Minibinder design against a methylated-DNA-[protein]-cysteine S-methyltransferase DNA binding domain

The starting design is a 93-residue minibinder that lays an edge strand alongside a strand of its target, a methylated-DNA-[protein]-cysteine S-methyltransferase DNA binding domain-containing protein from Actinomycetota. All structures and changes in binding described here are computed, not measured.

Target sequence: MKRAPTSSVGLAVRAGRRTGPTPYARAVLDVVDRIPPGRVLTYGDVAELMGRGSPRTVGAVLSEHGREVPWQRVVQASGRPAEPYLREALVLLVEEGCPVQGERVDLAAARWDGQDSTGGR

Starting design: SFIFVDEEEGVKIVIDLDENGKITIESSKSSNYEIDAFSEDGKAHVNIAKKDGKLTKEFVDKILDKAEKVEGAEVVLYEDGNMLEIVAKRLPQ

Strand 6 of the binder, from Ala73 to Glu79, forms backbone hydrogen bonds along the target's Ala12 to Gly20, while binder carboxylates pair with target Arg14 and Arg17. Strand 7 meets the target around Thr22, Tyr24, Ala60 and Val61, and strand 4 reaches target Arg52 to Thr57. Each trial mutates the baseline, the best design so far, and is compared with it.

Trial 1. Asp80→Tyr has a loss of affinity as its predicted outcome. At the end of strand 6, the aspartate hydrogen-bonds to target His65, although it lies near the like-charged target Glu64. Tyrosine removes that repulsion and adds contact with target Pro21 and Ala25, but gives up the hydrogen bond, which appears to be worth more.

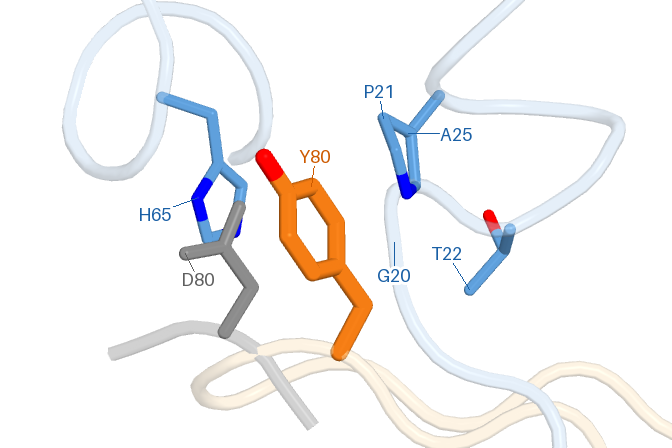
Asp80→Tyr beside target Gly20, Pro21, Ala25 and His65, with the old side chain gray, the new one orange and target residues blue. Each close-up shows one of several predicted models, with close polar atoms joined by dashes; the text counts only contacts that most of the models share.

Trial 2. Glu85→Asp probably impairs binding. Both residues, on strand 7, hydrogen-bond to target Thr22 and the backbone of target Tyr24. Elsewhere, binder Asp36 trades its bonds to target Ser54 and Thr57 for one to Gly53, and binder Ala73 loses its backbone bond to target Arg14. The shorter side chain may keep its partners only by shifting the binder.

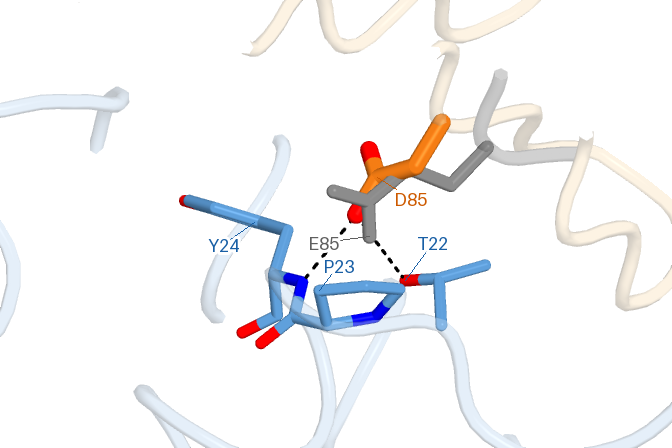
Glu85→Asp with target Thr22, Pro23 and Tyr24.

Trial 3. For Glu71→Ile, the predicted verdict is strongly destabilizing for binding. The glutamate, in the loop before strand 6, rests against target Leu11 and Val13. Isoleucine would seem to suit those hydrophobic neighbors, yet the variant has no reliable modelled placement. The contacts do not explain why.

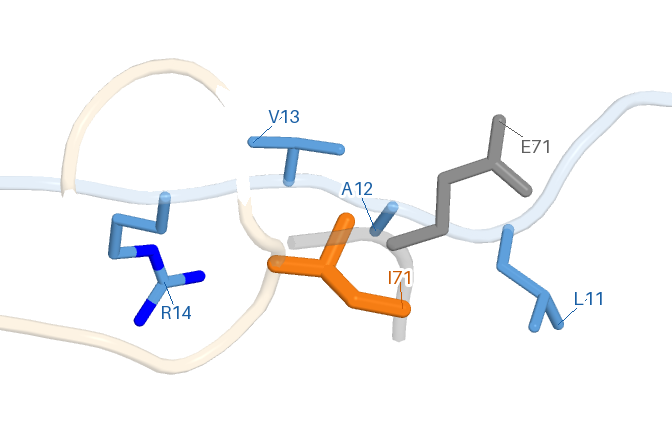
Glu71→Ile, laid onto the earlier design's pose, with target Leu11 to Arg14.

Trial 4. Applied to this binder, Glu74→Tyr is predicted to be highly detrimental to binding. The glutamate lies against target Arg14 and forms a salt bridge with it. Tyrosine cannot supply that charge, and no dependable complex emerges, suggesting that the ion pair helps hold the paired strands together.

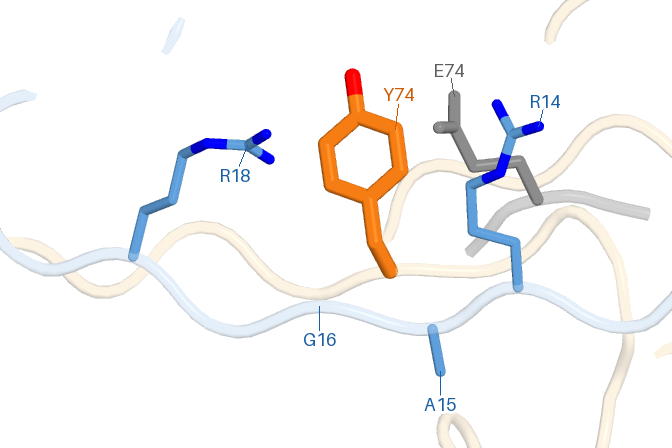
Glu74→Tyr, laid onto the earlier design's pose, with target Arg14, Gly16 and Arg18.

Trial 5. With Asp36→Ser, the predicted interaction with the target suffers. From strand 4, the aspartate hydrogen-bonds to target Ser54 and Thr57, whereas serine only grazes target Gly53. The smaller, neutral side chain seems unable to reach those hydroxyl-bearing partners in this arrangement.

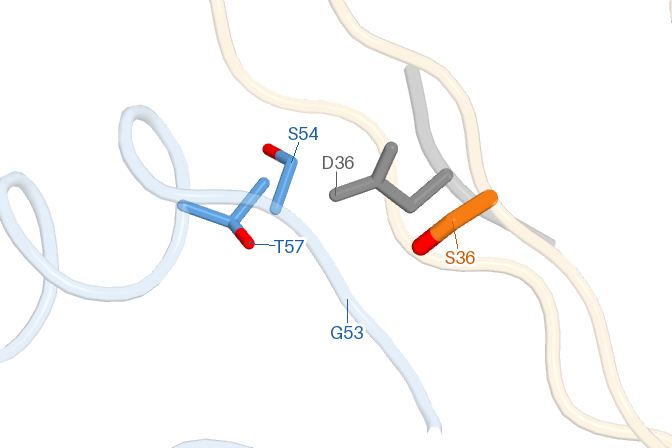
Asp36→Ser with target Gly53, Ser54 and Thr57.

Trial 6. Glu74→Ala, Tyr78→Phe and Glu85→Arg together give a large predicted loss of affinity, and the binder's position becomes uncertain. They remove the charge facing target Arg14, the hydroxyl of a ring lying against target Arg18, Thr22 and Pro23, and the acceptor for the target's Tyr24 backbone. The loss cannot be assigned to any one of them.

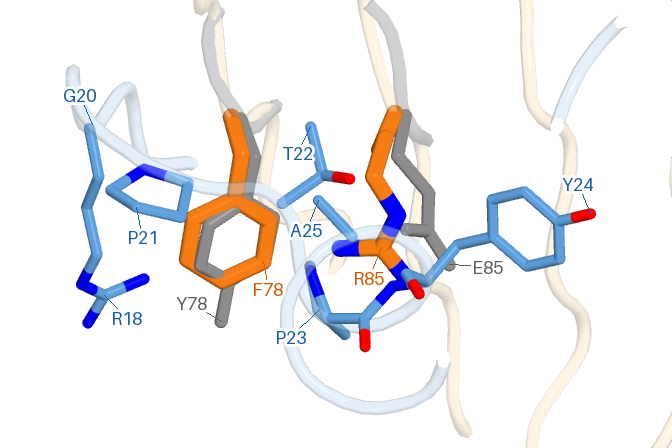
Tyr78→Phe and Glu85→Arg, laid onto the earlier design's pose, with target Arg18 and Gly20 to Ala25.

Trial 7. Glu85→Trp probably impairs binding severely, leaving no trustworthy docked structure. Target Tyr24 lies at the start of a helix, where exposed backbone NH groups welcome a carboxylate. A bulky indole cannot accept hydrogen bonds in the same way and may also crowd the site.

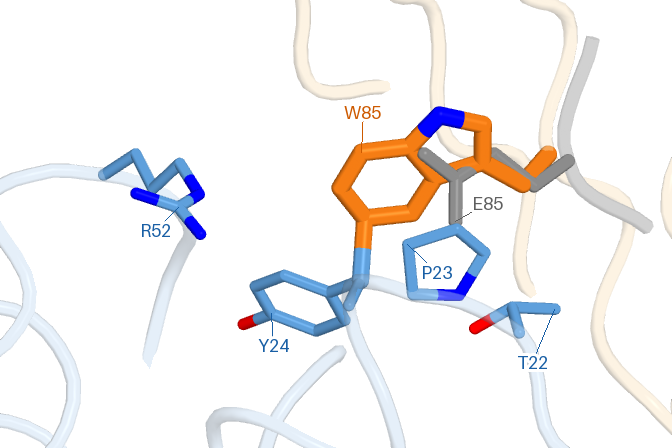
Glu85→Trp with target Thr22, Pro23, Tyr24 and Arg52.

Trial 8. For Asp36→His, Glu85→Ser and Gln93→Leu, the computed verdict is strongly destabilizing for binding, with no settled complex. Binder Gln93 has no lasting target contact, but the other mutations replace the carboxylates bonded to target Ser54 and Thr57 and to target Thr22 and Tyr24. Those are plausible causes, though neither is isolated here.

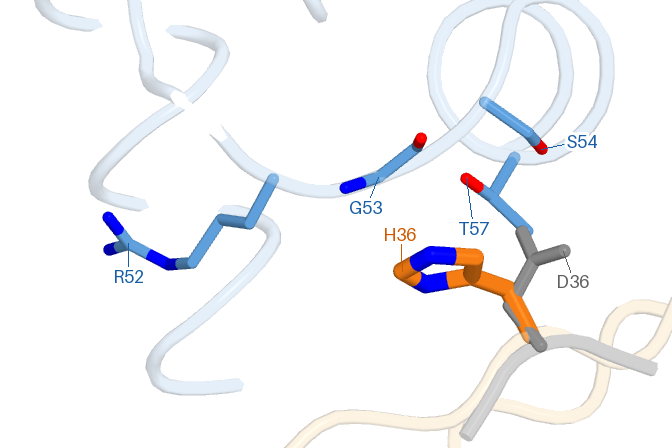
Asp36→His with target Arg52, Gly53, Ser54 and Thr57.

Trial 9. Applied to the binder's last residue, Gln93→Phe is predicted to be detrimental to binding. Neither side chain holds a steady contact with the target. However, binder Glu71 leaves target Leu11 and Val13, and binder Ala73 loses its backbone bond to target Arg14. The effect appears indirect, through loosening of that end of the strand pairing.

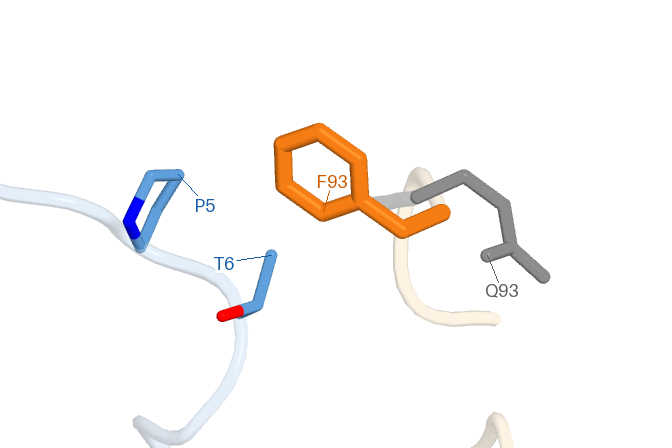
Gln93→Phe, with the old binder laid onto the new pose, and target Pro5 and Thr6.

Trial 10. With Glu34→Asn, the predicted interaction with the target benefits. The glutamate on strand 4 touches target Thr57 and forms a salt bridge with target Arg56, while asparagine only rests against Arg56. Binder Glu71 and Leu91 also lose touch with target Val13 and Ala12, respectively. These losses do not explain the gain, but they suggest this salt bridge is dispensable. Asn34 enters the baseline.

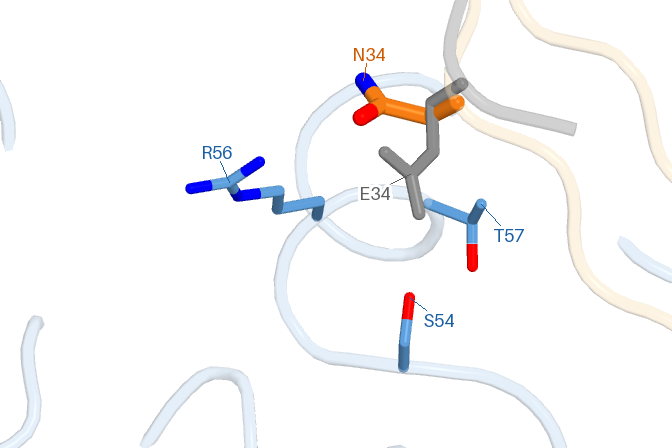
Glu34→Asn with target Ser54, Arg56 and Thr57.

Trial 11. Met83→Asp has a large loss of affinity as its predicted outcome. The methionine on strand 7 covers target Ala60 and Val61, and with aspartate the binder finds no convincing placement. A short, charged side chain presumably leaves this hydrophobic helix surface uncovered, with nothing in this baseline to compensate.

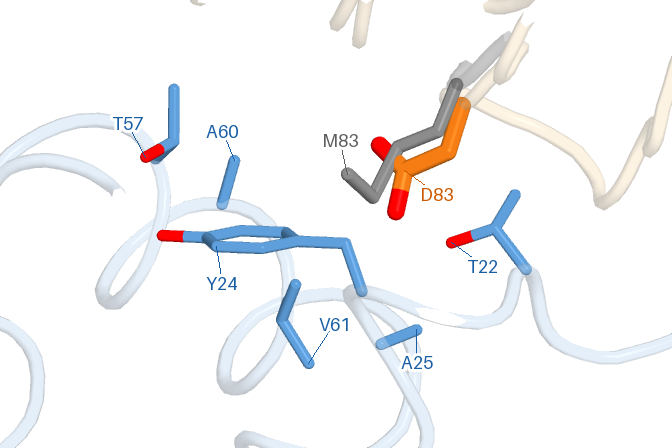
Met83→Asp with target Thr22, Tyr24, Ala60 and Val61.

Trial 12. Asp80→Leu probably impairs binding greatly. Leucine keeps the contact with target Gly20 and Pro21 and touches target His65, but cannot hydrogen-bond to it. As with tyrosine, relieving the repulsion from target Glu64 does not seem to repay the lost bond.

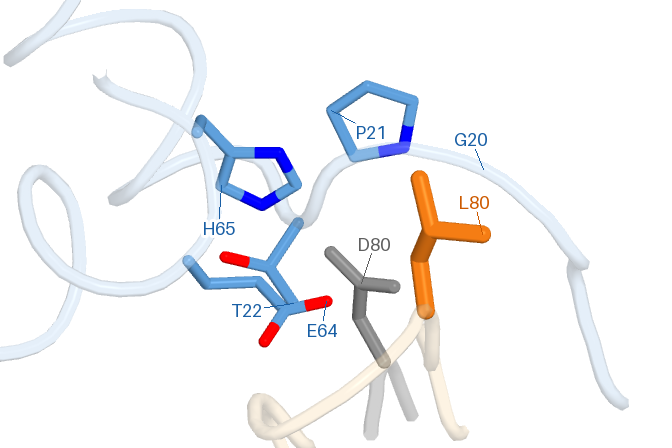
Asp80→Leu with target Gly20, Pro21, Glu64 and His65.

Trial 13. For Glu74→Ala, Glu79→Arg and Leu84→Ile, the predicted verdict is strongly destabilizing for binding. Ala74 loses the salt bridge to target Arg14. Arg79 puts a like charge beside target Arg17 and loses the backbone bond to target Gly20. Residue 84 only brushes target Thr22 in either form, so the charge changes are the likelier causes, though their shares are unknown.

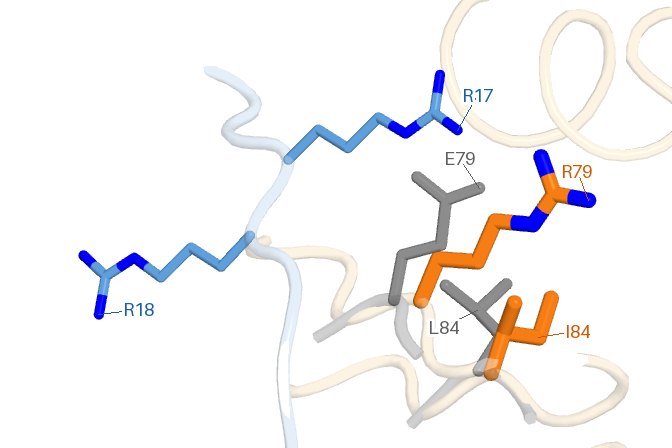
Glu79→Arg and Leu84→Ile with target Arg17 and Arg18.

Trial 14. Applied together, Glu68→Ile, Met83→Leu and Glu85→Phe are predicted to be highly detrimental to binding, and yield no reliable complex. Binder Glu68, on the helix, only skims the target strand, and Leu83 keeps a hydrophobic group for target Ala60 and Val61. Phe85 cannot hydrogen-bond to target Thr22 or Tyr24, which echoes the tryptophan result without establishing it as the cause.

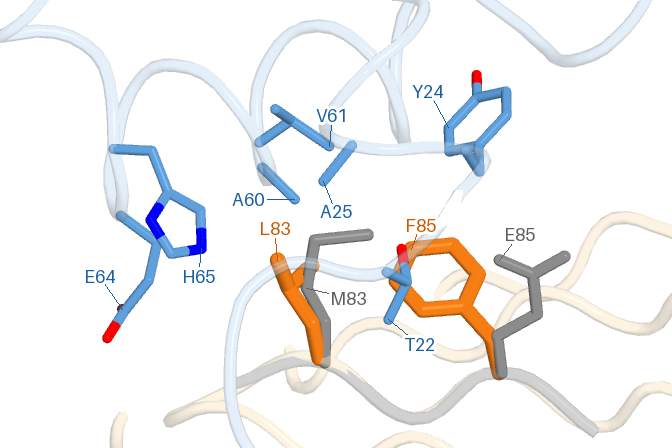
Glu85→Phe and Met83→Leu with target Thr22, Tyr24, Ala60 and Val61.

Trial 15. With Leu64→Phe, the modelled interaction with the target benefits. From the binder's helix, leucine hardly reaches target Ala15, Gly16 and Arg17, whereas phenylalanine lies against them. Glycine leaves the target backbone open, and a flat ring likely fills that space well. Binder Glu71 and Leu91 also regain their contacts with target Val13 and Ala12. Phe64 joins Asn34 in the baseline.

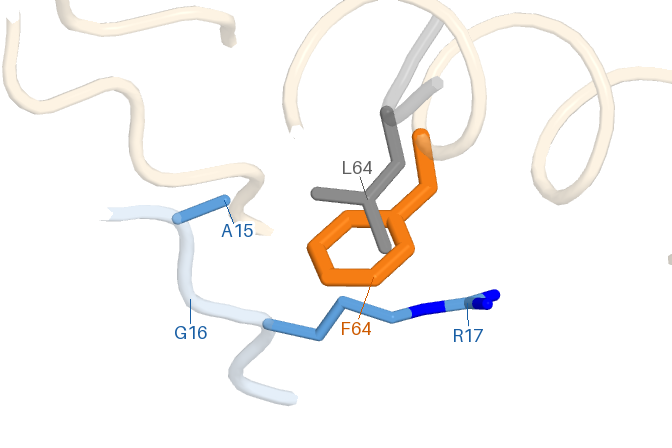
Leu64→Phe with target Ala15, Gly16 and Arg17.

Trial 16. Met83→Asp, now on the Phe64 baseline, gives a large predicted loss of affinity. The contact with target Ala60 and Val61 disappears, and the aspartate only grazes target Thr22. Binder Asp36 also loses its hold on target Gly53 and Ser54. Better packing on the target strand apparently cannot make up for an uncovered helix surface.

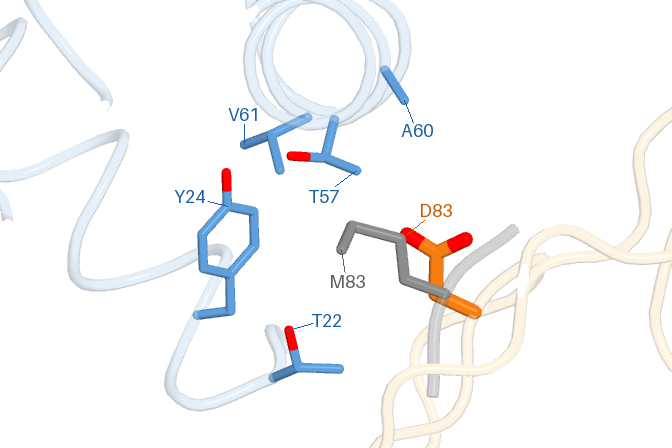
Met83→Asp with target Thr22, Tyr24, Thr57, Ala60 and Val61.

Trial 17. Asn34→Asp, Ala49→Met and Met83→Asp together probably improve binding. On strand 5, alanine scarcely reaches target Thr57 and Ala60, but methionine packs against both and against Tyr24. Asp83 now hydrogen-bonds to target Thr22, and Asp34 forms a salt bridge with target Arg56 and touches Thr57. Binder Lys51 gains contact with Arg56, while binder Asp36 lets go of target Gly53 and Ser54. Met49 plausibly takes over the hydrophobic role of Met83, making room for a polar residue there, though no variant separates the contributions. All three mutations enter the baseline.

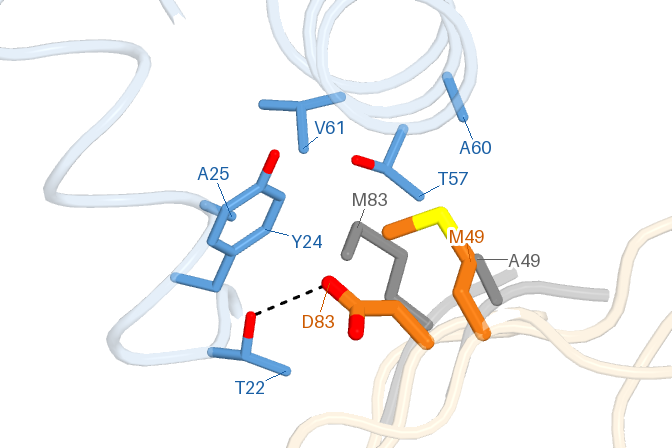
Met83→Asp and Ala49→Met with target Thr22, Tyr24, Thr57, Ala60 and Val61.

Trial 18. For Val75→Tyr, Glu85→Met and Leu91→Lys, the predicted verdict is strongly destabilizing for binding. Met85 keeps the packing on target Thr22 to Tyr24 but not the hydrogen bond to the Tyr24 backbone. Tyr75 loses its backbone bond to target Arg14, and Lys91 moves from Arg14 to target Val13. Binder Gly72 and Ala73 lose their backbone bonds too, so the strand pairing frays, although no single mutation can be blamed.

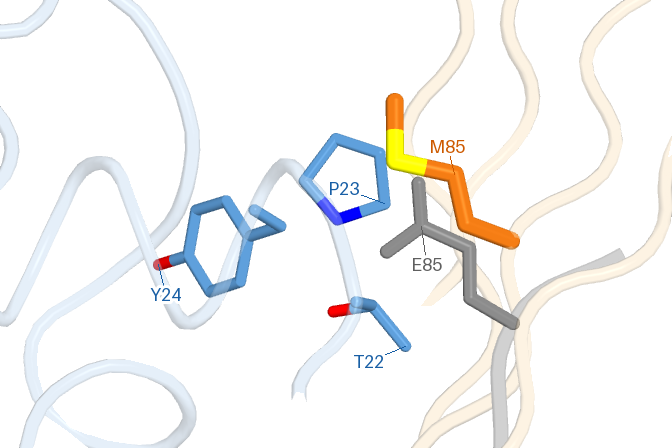
Glu85→Met with target Thr22, Pro23 and Tyr24.

Trial 19. Applied to this baseline, Phe38→Met, Glu74→Lys and Glu79→Gly are predicted to be detrimental to binding. Met38 still touches target Arg52, but the salt bridges from positions 74 and 79 to target Arg14 and Arg17 are gone, along with backbone bonds at both ends of the strand pairing. New salt bridges, from binder Lys54 to target Glu64 and binder Glu85 to target Arg52, apparently fall short of compensating.

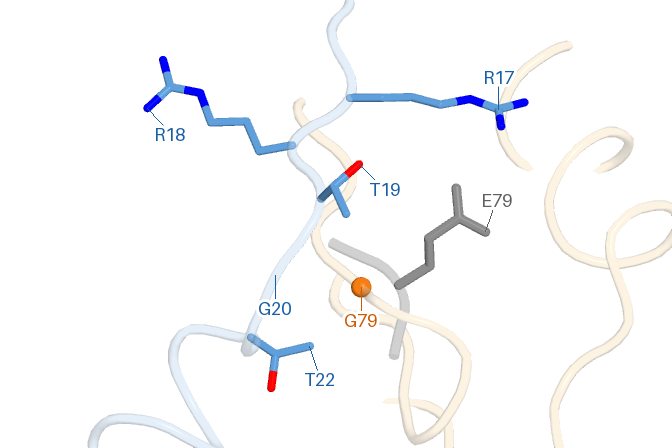
Glu79→Gly with target Arg17 to Gly20 and Thr22.

The best design overall comes from trial 17 and differs from the start by Glu34→Asp, Ala49→Met, Leu64→Phe and Met83→Asp. It is predicted to bind far better than the starting design, and its interface is modelled with confidence.

Final design: SFIFVDEEEGVKIVIDLDENGKITIESSKSSNYDIDAFSEDGKAHVNIMKKDGKLTKEFVDKIFDKAEKVEGAEVVLYEDGNDLEIVAKRLPQ

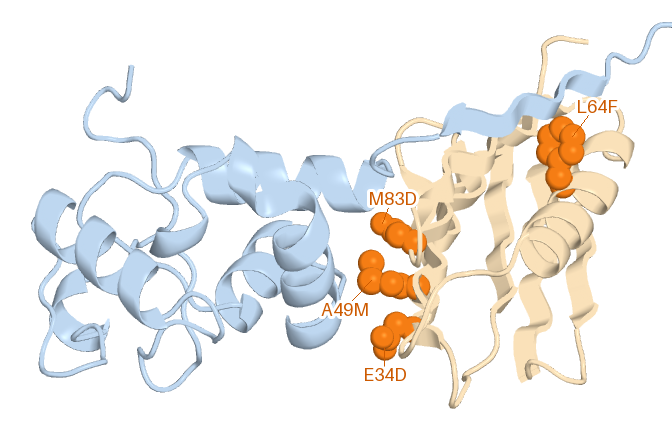
The whole final complex, with the target pale blue, the binder pale orange and the side chains that differ from the start as orange spheres.

The predictions favor a binder whose edge strand pairs with target Ala12 to Gly20 along its full length, with glutamates at binder positions 74 and 79 facing target Arg14 and Arg17. They also favor Asp80 for its bond to target His65, and glutamate at 85, which reaches the target's Tyr24 backbone and outperforms even aspartate. Added bulk helps in the models where a side chain falls just short, as with Phe64 over target Ala15 to Arg17.

The target's helix surface around Ala60 appears to need hydrophobic cover, from binder Met83 or from Met49, and Asp83 is favored only in combination with Met49 and Asp34. Opposite target Arg56, the preferred designs have a short polar or acidic residue at binder position 34. The predictions argue against hydrophobic replacements for the carboxylates at binder positions 74, 80 and 85, and against positive charge facing target Arg14 and Arg17. They also disfavor isoleucine at 71, phenylalanine at 93, and serine at 36 while Asp36 is bonded to the target.